The target was the plasmid stabilization system protein from Rhodospirillales.

Target sequence: MTSPRLARMSPAAQTWYLAEIAYISERNPDAAAKISKMIRAARQTLADYPNIGPQGRAPGTRRMVIGPYVLTVRLRRGESEIIHIRHGRQADRSKD

Starting minibinder sequence: MEKEEIRKKLEEVLKQYESGDKNAAKNFMKLPKEVRKVAMSPLVKLLKKAGLEDQAEFLEKIAFKPTEGLMKKVAKALKGMMKKAIKVLKQ

Predicted structure:
């Protein structure tokens, strides 16, 4: 009946993500679409499993690696919120 | 508003962004609402196709009622969006 829940994104995370996806979309729209779907899937997973992932740098946070990105997630009242996104230090490492 | 007029207005602001003009964000905000929406339409469509309706709504909200602080933070995104919209309008 309802769409799958997606974990919230803070305004700062939303702004960062929009800037990133617009930049990629200009150069490679298919890559932008793929990354957007990966982020959506991660947000659905966080909605279902709010405590997933190793402990983040700050107390009360967790981190989640999605492709070249590292998401910082805060747990509030049993719900996850993505509060920060950055490029991972291993973004240069080829998987193959 | 005619497609050609929208395209010309977007090209003027895009040139300001590309040249590093400090007023580019303010000039984008001064564009008619219709022009701002056209600039953002390609990314809004991409986000909706990806199932990120909340992100698409956030972007549409920016087009409707922008603030200078937010526009400066998304300046790179705005450049990309305007380039894409201009390309579509030339077709």
């Amino acid at each position: 009946m309802t769409s799958p829940r997606l974990a919230r994104m803070s305004p700062a995370a939303q702004t960062w993500y929009l800037a990133e996806i617009a930049y990629i979309s200009e150069r490679n729209p298919d890559a932008a679409a793929k990354i957007s779907k990966m982020i959506r899937a991660a947000r659905q997973t966080l909605a279902d499993y709010p405590n997933i992932g190793p402990q983040g740098r700050a107390p009360g946070t967790r981190r989640m690696v999605i492709g070249p990105y590292v998401l910082t997630v805060r747990l509030r009242r049993g719900e996850s919120e993505i509060i920060h996104i950055r490029h991972g230090r291993q973004a240069d490492r080829s998987k193959d | 508003m005619e497609k050609e007029e929208i395209r010309k207005k977007l090209e003027e602001v895009l040139k300001q962004y590309e040249s590093g003009d400090k007023n580019a964000a303010k000039n984008f905000m001064k564009l008619p609402k219709e022009v701002r929406k056209v600039a953002m339409s390609p990314l809004v469509k991409l986000l909706k196709k990806a199932g990120l309706e909340d992100q698409a709504e956030f972007l549409e909200k920016i087009a409707f009622k922008p603030t200078e602080g937010l526009m400066k933070k998304v300046a790179k995104a705005l450049k990309g969006m305007m380039k894409k919209a201009i390309k579509v309008l030339k077709q």

Every structure and binding outcome here was computed rather than measured.

For p.Ala50Lys, the predicted binding verdict was strongly unfavorable. Ala50, in binder helix 3, had rested against target Ser36, and with lysine the complex could not be modelled reliably. A long, charged side chain probably did not fit there. The starting sequence remained the working design.

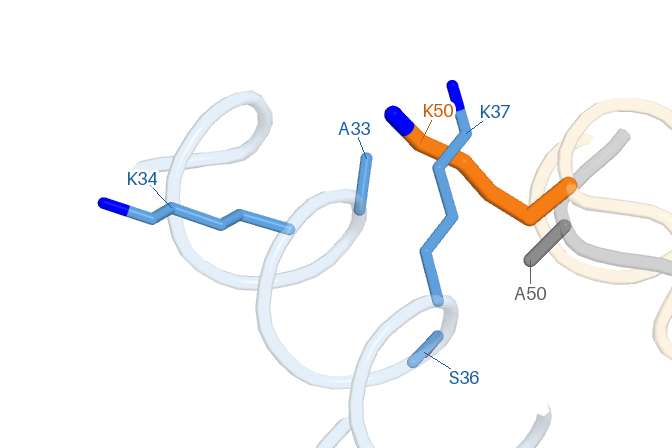
p.Ala50Lys overlaid on the earlier pose, with the old side chain gray, the new one orange, and target Ala33, Ser36 and Lys37 blue. Here and below, any dashes link polar atoms that lie close in one sampled model; the discussion ignores those that don't recur across predictions.

Introducing p.Gly80Asn greatly raised predicted affinity. Gly80, in binder helix 5, had only grazed target Glu26, whereas asparagine lay against target Ala22 and Tyr23 and hydrogen-bonded to Arg27. Filling that space apparently outweighed the loss of binder Lys83's salt bridge to target Glu26. This variant became the working design.

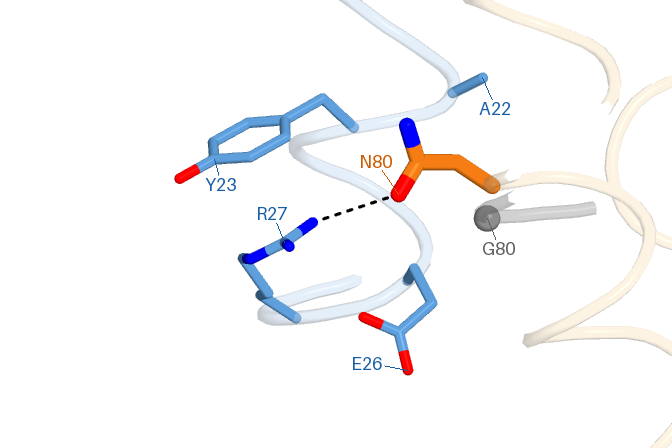
p.Gly80Asn beside target Ala22, Tyr23, Glu26 and Arg27.

The computed verdict on p.Asp54Ala + p.Asn80Ser was much worse binding. The mutations removed a helix 4 salt bridge to target Arg43 and shortened the side chain that had reached target Ala22, Tyr23 and Arg27. No dependable pose emerged, and either change could have been responsible.

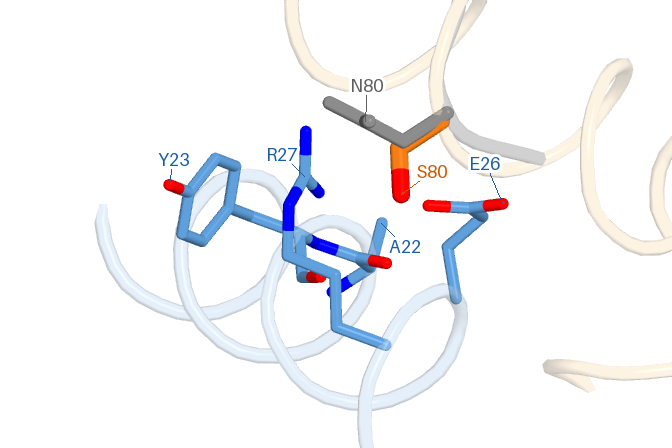
p.Asn80Ser overlaid on the earlier pose near target Ala22, Tyr23 and Arg27.

Swapping in p.Gln55His left a far weaker predicted binder. Gln55, in binder helix 4, had touched target Gln14 and Leu18. The variant's placement was uncertain, but a rigid ring may have fitted less well than the flexible amide.

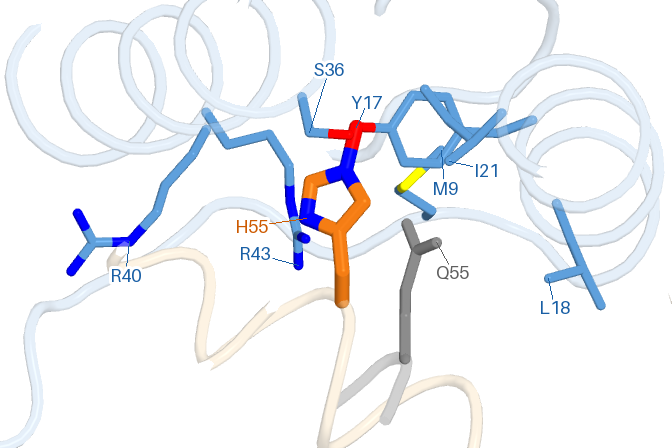
p.Gln55His among target Met9, Tyr17, Leu18 and Arg43.

When introduced, p.Phe58Asn severely impaired predicted binding. The phenyl ring on binder helix 4 had covered target Gln14 and Leu18, and without it the binder found no convincing position. A small polar group presumably could not replace that hydrophobic surface.

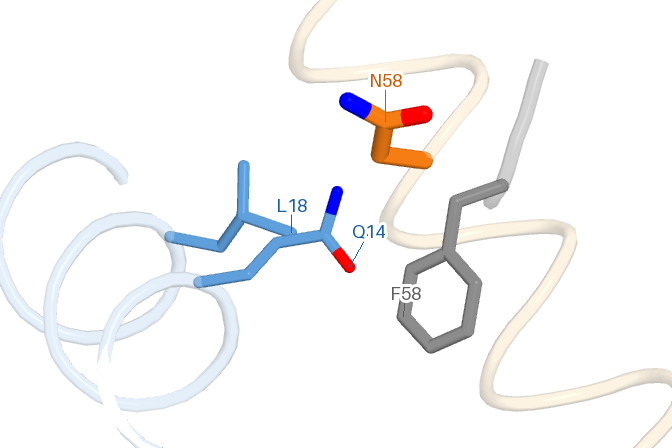
p.Phe58Asn beside target Gln14 and Leu18.

For p.Ala50Val, the modelled verdict was strongly unfavorable. Alanine's contact with target Ser36 gave way to an unresolved interface. Since both valine and lysine fared badly, size seemed a likelier problem than charge.

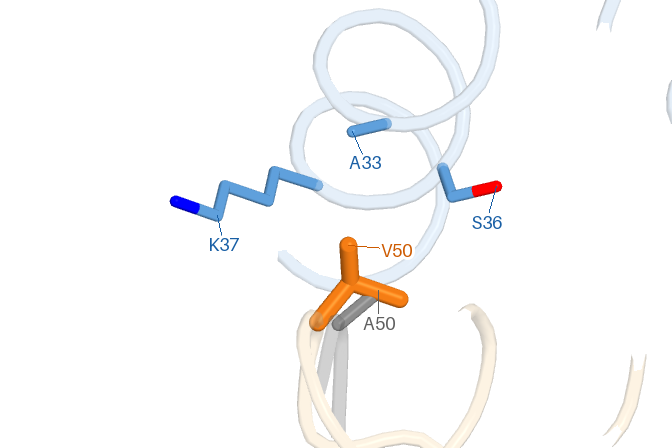
p.Ala50Val overlaid on the earlier pose near target Ala33, Ser36 and Lys37.

Introducing p.Gln55Phe sharply lowered predicted affinity. No reliable arrangement replaced the glutamine's packing against target Gln14 and Leu18. Together with histidine, this suggested that the site accommodated rings poorly, whether polar or hydrophobic.

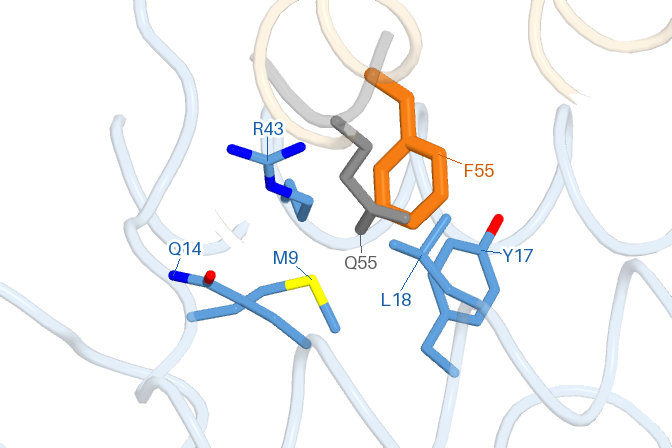
p.Gln55Phe among target Met9, Gln14, Tyr17 and Leu18.

The computed verdict on p.Leu52Tyr was much worse binding. Leu52, in the loop between binder helices 3 and 4, had nestled against target Tyr17, Ser36 and Arg40. Tyrosine may have been too bulky, although the model was too uncertain to show its contacts.

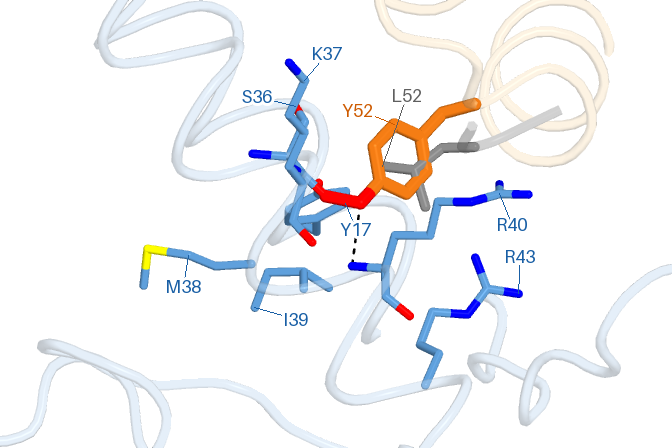
p.Leu52Tyr among target Tyr17, Ser36, Arg40 and Arg43.

Swapping in p.Leu46Val + p.Ala50Trp gave a far weaker predicted binder. On binder helix 3, Leu46 had met target Ala32 and Ala33, one turn from Ala50's contact with target Ser36. Shrinking one side chain while enlarging the other left no trustworthy pose, and this variant could not separate the two effects.

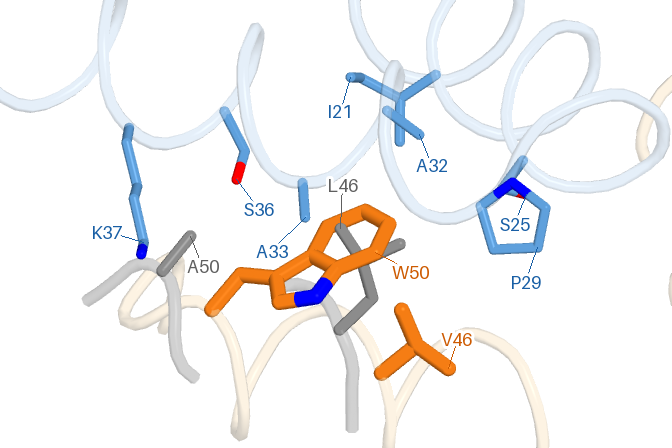
p.Leu46Val + p.Ala50Trp near target Ala32, Ala33, Ser36 and Lys37.

When introduced together, p.Leu46Thr + p.Lys83His severely impaired predicted binding. Threonine put a shorter, polar group where leucine had covered target Ala32 and Ala33. Histidine replaced a helix 5 lysine that touched target Glu26 but sat near the like-charged Arg27. The complex was poorly defined, and neither mutation could be blamed individually.

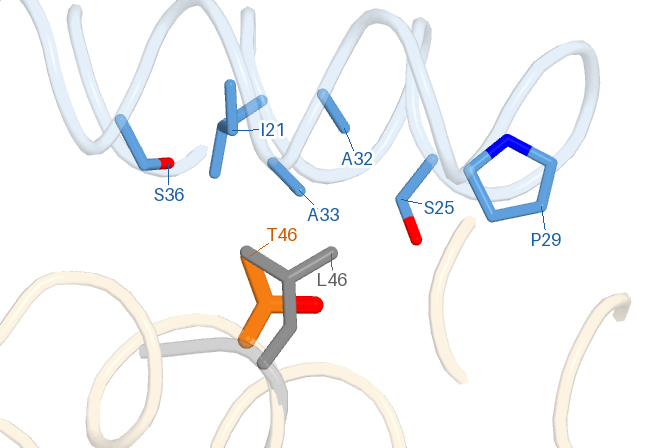
p.Leu46Thr overlaid on the earlier pose near target Pro29, Ala32 and Ala33.

For p.Leu46Val alone, the predicted verdict was strongly unfavorable. This mutation was enough to unsettle the modelled complex without tryptophan at binder position 50. Valine is hydrophobic too, so the contact with target Ala32 and Ala33 probably depended on leucine's reach or its greater preference for helices.

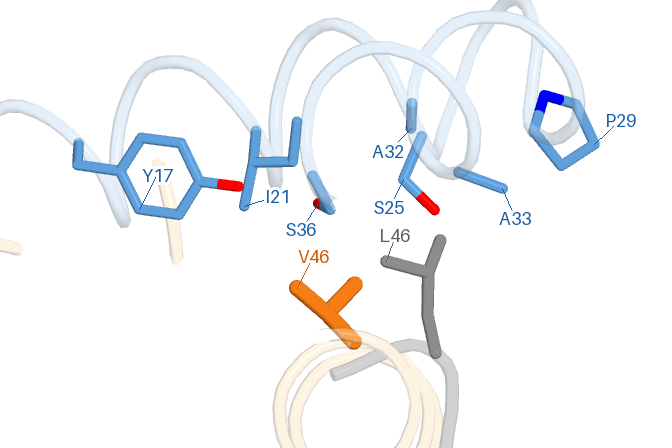
p.Leu46Val overlaid on the earlier pose near target Ser25, Ala32 and Ala33.

Introducing p.Leu47Trp greatly lowered expected affinity. Leu47, in binder helix 3, had only brushed target Tyr17, Leu18 and Ser36, and the tryptophan variant could not be placed with confidence. Light contact apparently did not mean there was room for an indole ring.

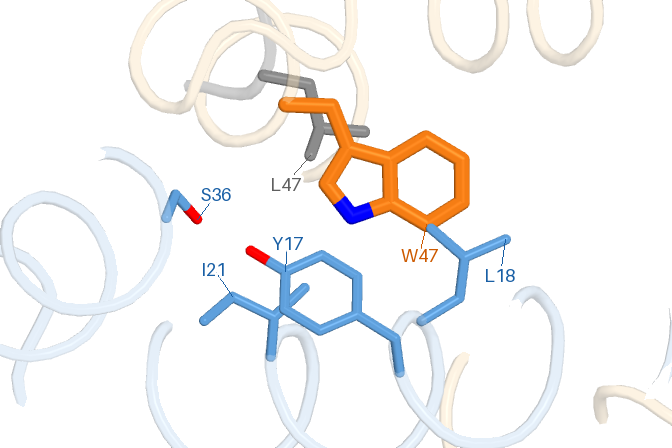
p.Leu47Trp overlaid on the earlier pose near target Tyr17, Leu18 and Ser36.

The computed verdict on p.Leu46Lys was much worse binding. Leucine's contact with target Ala32 and Ala33 had no credible replacement. Lysine had ample length, but its charge probably suited this nonpolar patch poorly. The working design still carried only p.Gly80Asn.

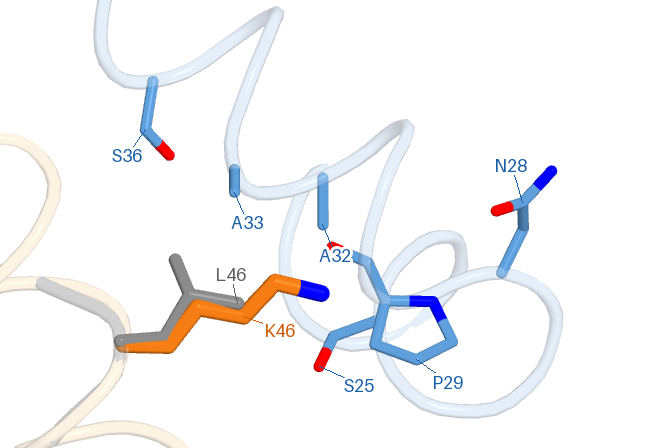
p.Leu46Lys overlaid on the earlier pose near target Pro29, Ala32 and Ala33.

Swapping in p.Leu52Asp produced a stronger predicted binder. Where leucine had simply packed, aspartate hydrogen-bonded to target Tyr17 and Ser36 and formed a salt bridge with Arg43. A compact carboxylate seemed to match this polar, basic site better than leucine or tyrosine. Binder Leu46 also gained contacts with target Ser25 and Pro29, although some packing on target Leu18 and Ala19 was lost. This variant became the working design.

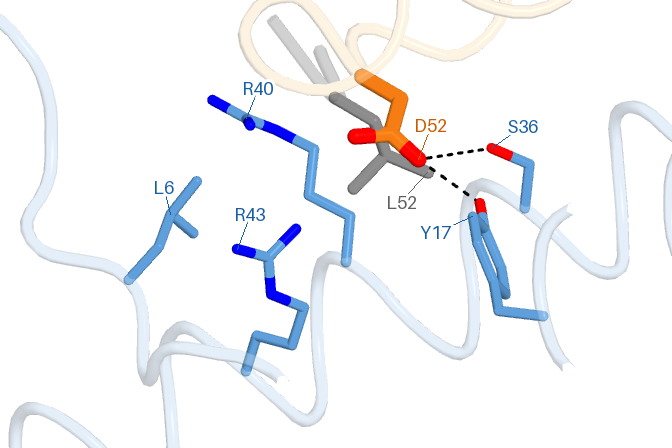
p.Leu52Asp among target Tyr17, Ser36, Arg40 and Arg43.

When introduced together, p.Val74Leu + p.Lys84Tyr improved predicted binding. In binder helix 5, Val74 had scarcely reached target Leu18, whereas leucine settled against Thr15. Tyrosine kept the lysine's contact with target Glu26 and added Ser25. Elsewhere, binder Asp54 gained a salt bridge to target Arg40. Broader packing plausibly helped, but neither mutation was tested alone. Both entered the working design.

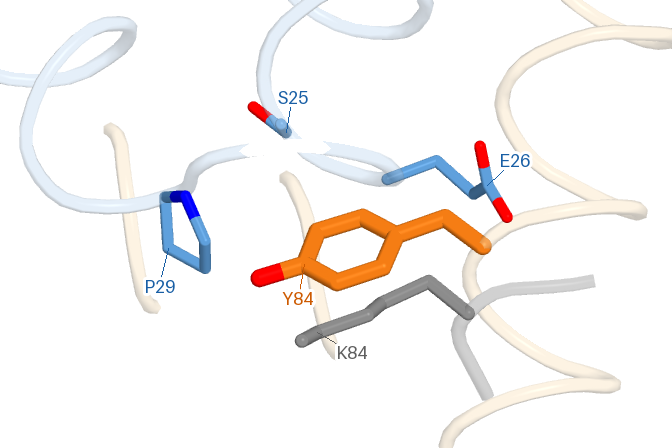
p.Lys84Tyr beside target Ser25, Glu26 and Pro29.

For p.Met81Ile, the predicted verdict was neutral. Both side chains on binder helix 5 made only glancing contact with target Ala22, which probably explained the small effect. The working design kept methionine.

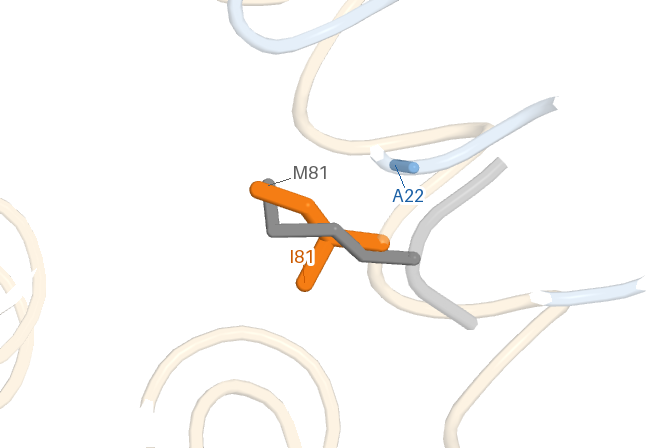
p.Met81Ile beside target Ala22.

Introducing p.Lys49Asn kept predicted affinity about the same. Lysine and asparagine alike only skimmed target Lys37 from binder helix 3. The salt bridge between binder Asp54 and target Arg40 disappeared without evident cost. The mutation was not carried forward.

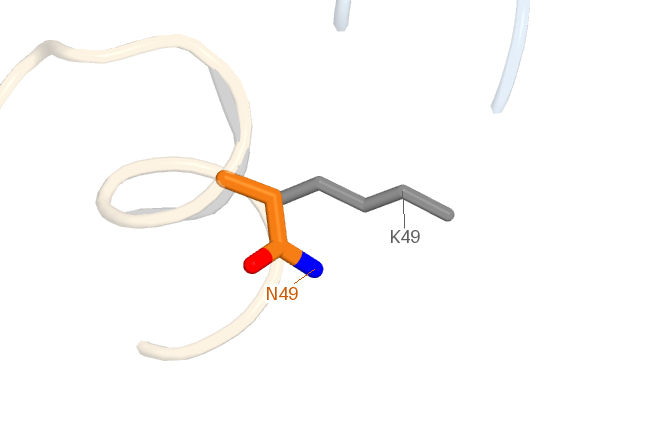
p.Lys49Asn, with no target residue close enough to draw.

The computed verdict on p.Gln55Leu + p.Lys87Glu was worse binding. Leucine still touched target Gln14 and Tyr17 but lacked the hydrogen bond to Gln14 and the Met9 contact that glutamine made in the working design. Binder Lys87 had lain against target Glu26 and hydrogen-bonded to its backbone, whereas glutamate brought a like charge close. Binder Asp52 also lost its hydrogen bond to target Tyr17. Either mutation could have caused the decline, and neither was kept.

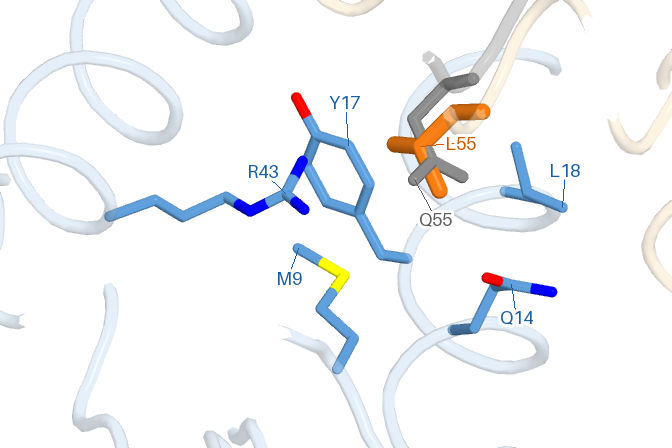
p.Gln55Leu among target Met9, Gln14 and Tyr17.

The best design overall carried p.Leu52Asp + p.Val74Leu + p.Gly80Asn + p.Lys84Tyr. Its predicted binding was far better than that of the starting sequence, and its interface was modelled with confidence.

Final sequence: MEKEEIRKKLEEVLKQYESGDKNAAKNFMKLPKEVRKVAMSPLVKLLKKAGDEDQAEFLEKIAFKPTEGLMKKLAKALKNMMKYAIKVLKQ

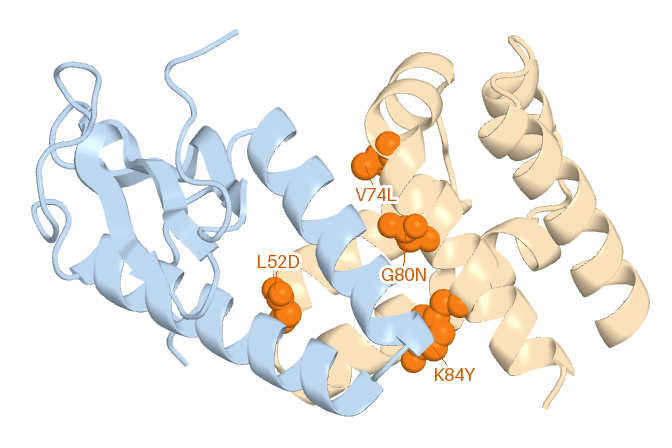
The final complex, with the target pale blue, the binder pale orange, and side chains that differ from the start as orange spheres.

The predictions favored acidic side chains facing the target's arginines: binder Asp52 paired with target Arg43, and Asp54 with both Arg40 and Arg43, while the backbone of binder Gly51 hydrogen-bonded to target Arg40. They favored amides at binder positions 55 and 80, which in the final model hydrogen-bonded to target Gln14 and the Ala19 backbone, respectively. Hydrophobic packing came from binder Leu46 on target Pro29, Ala32 and Ala33, Phe58 on target Leu18, and the unvaried Leu43 on target Ile21 and Ala22. Binder Leu74 and Tyr84 were favored as a pair, while positions 49 and 81 each tolerated the one replacement tried. On the binder, the predictions argued against enlarging Ala50, shortening or charging Leu46, making Phe58 small and polar, or placing rings at positions 47, 52 and 55. Less certainly, they also disfavored an acidic side chain beside target Glu26.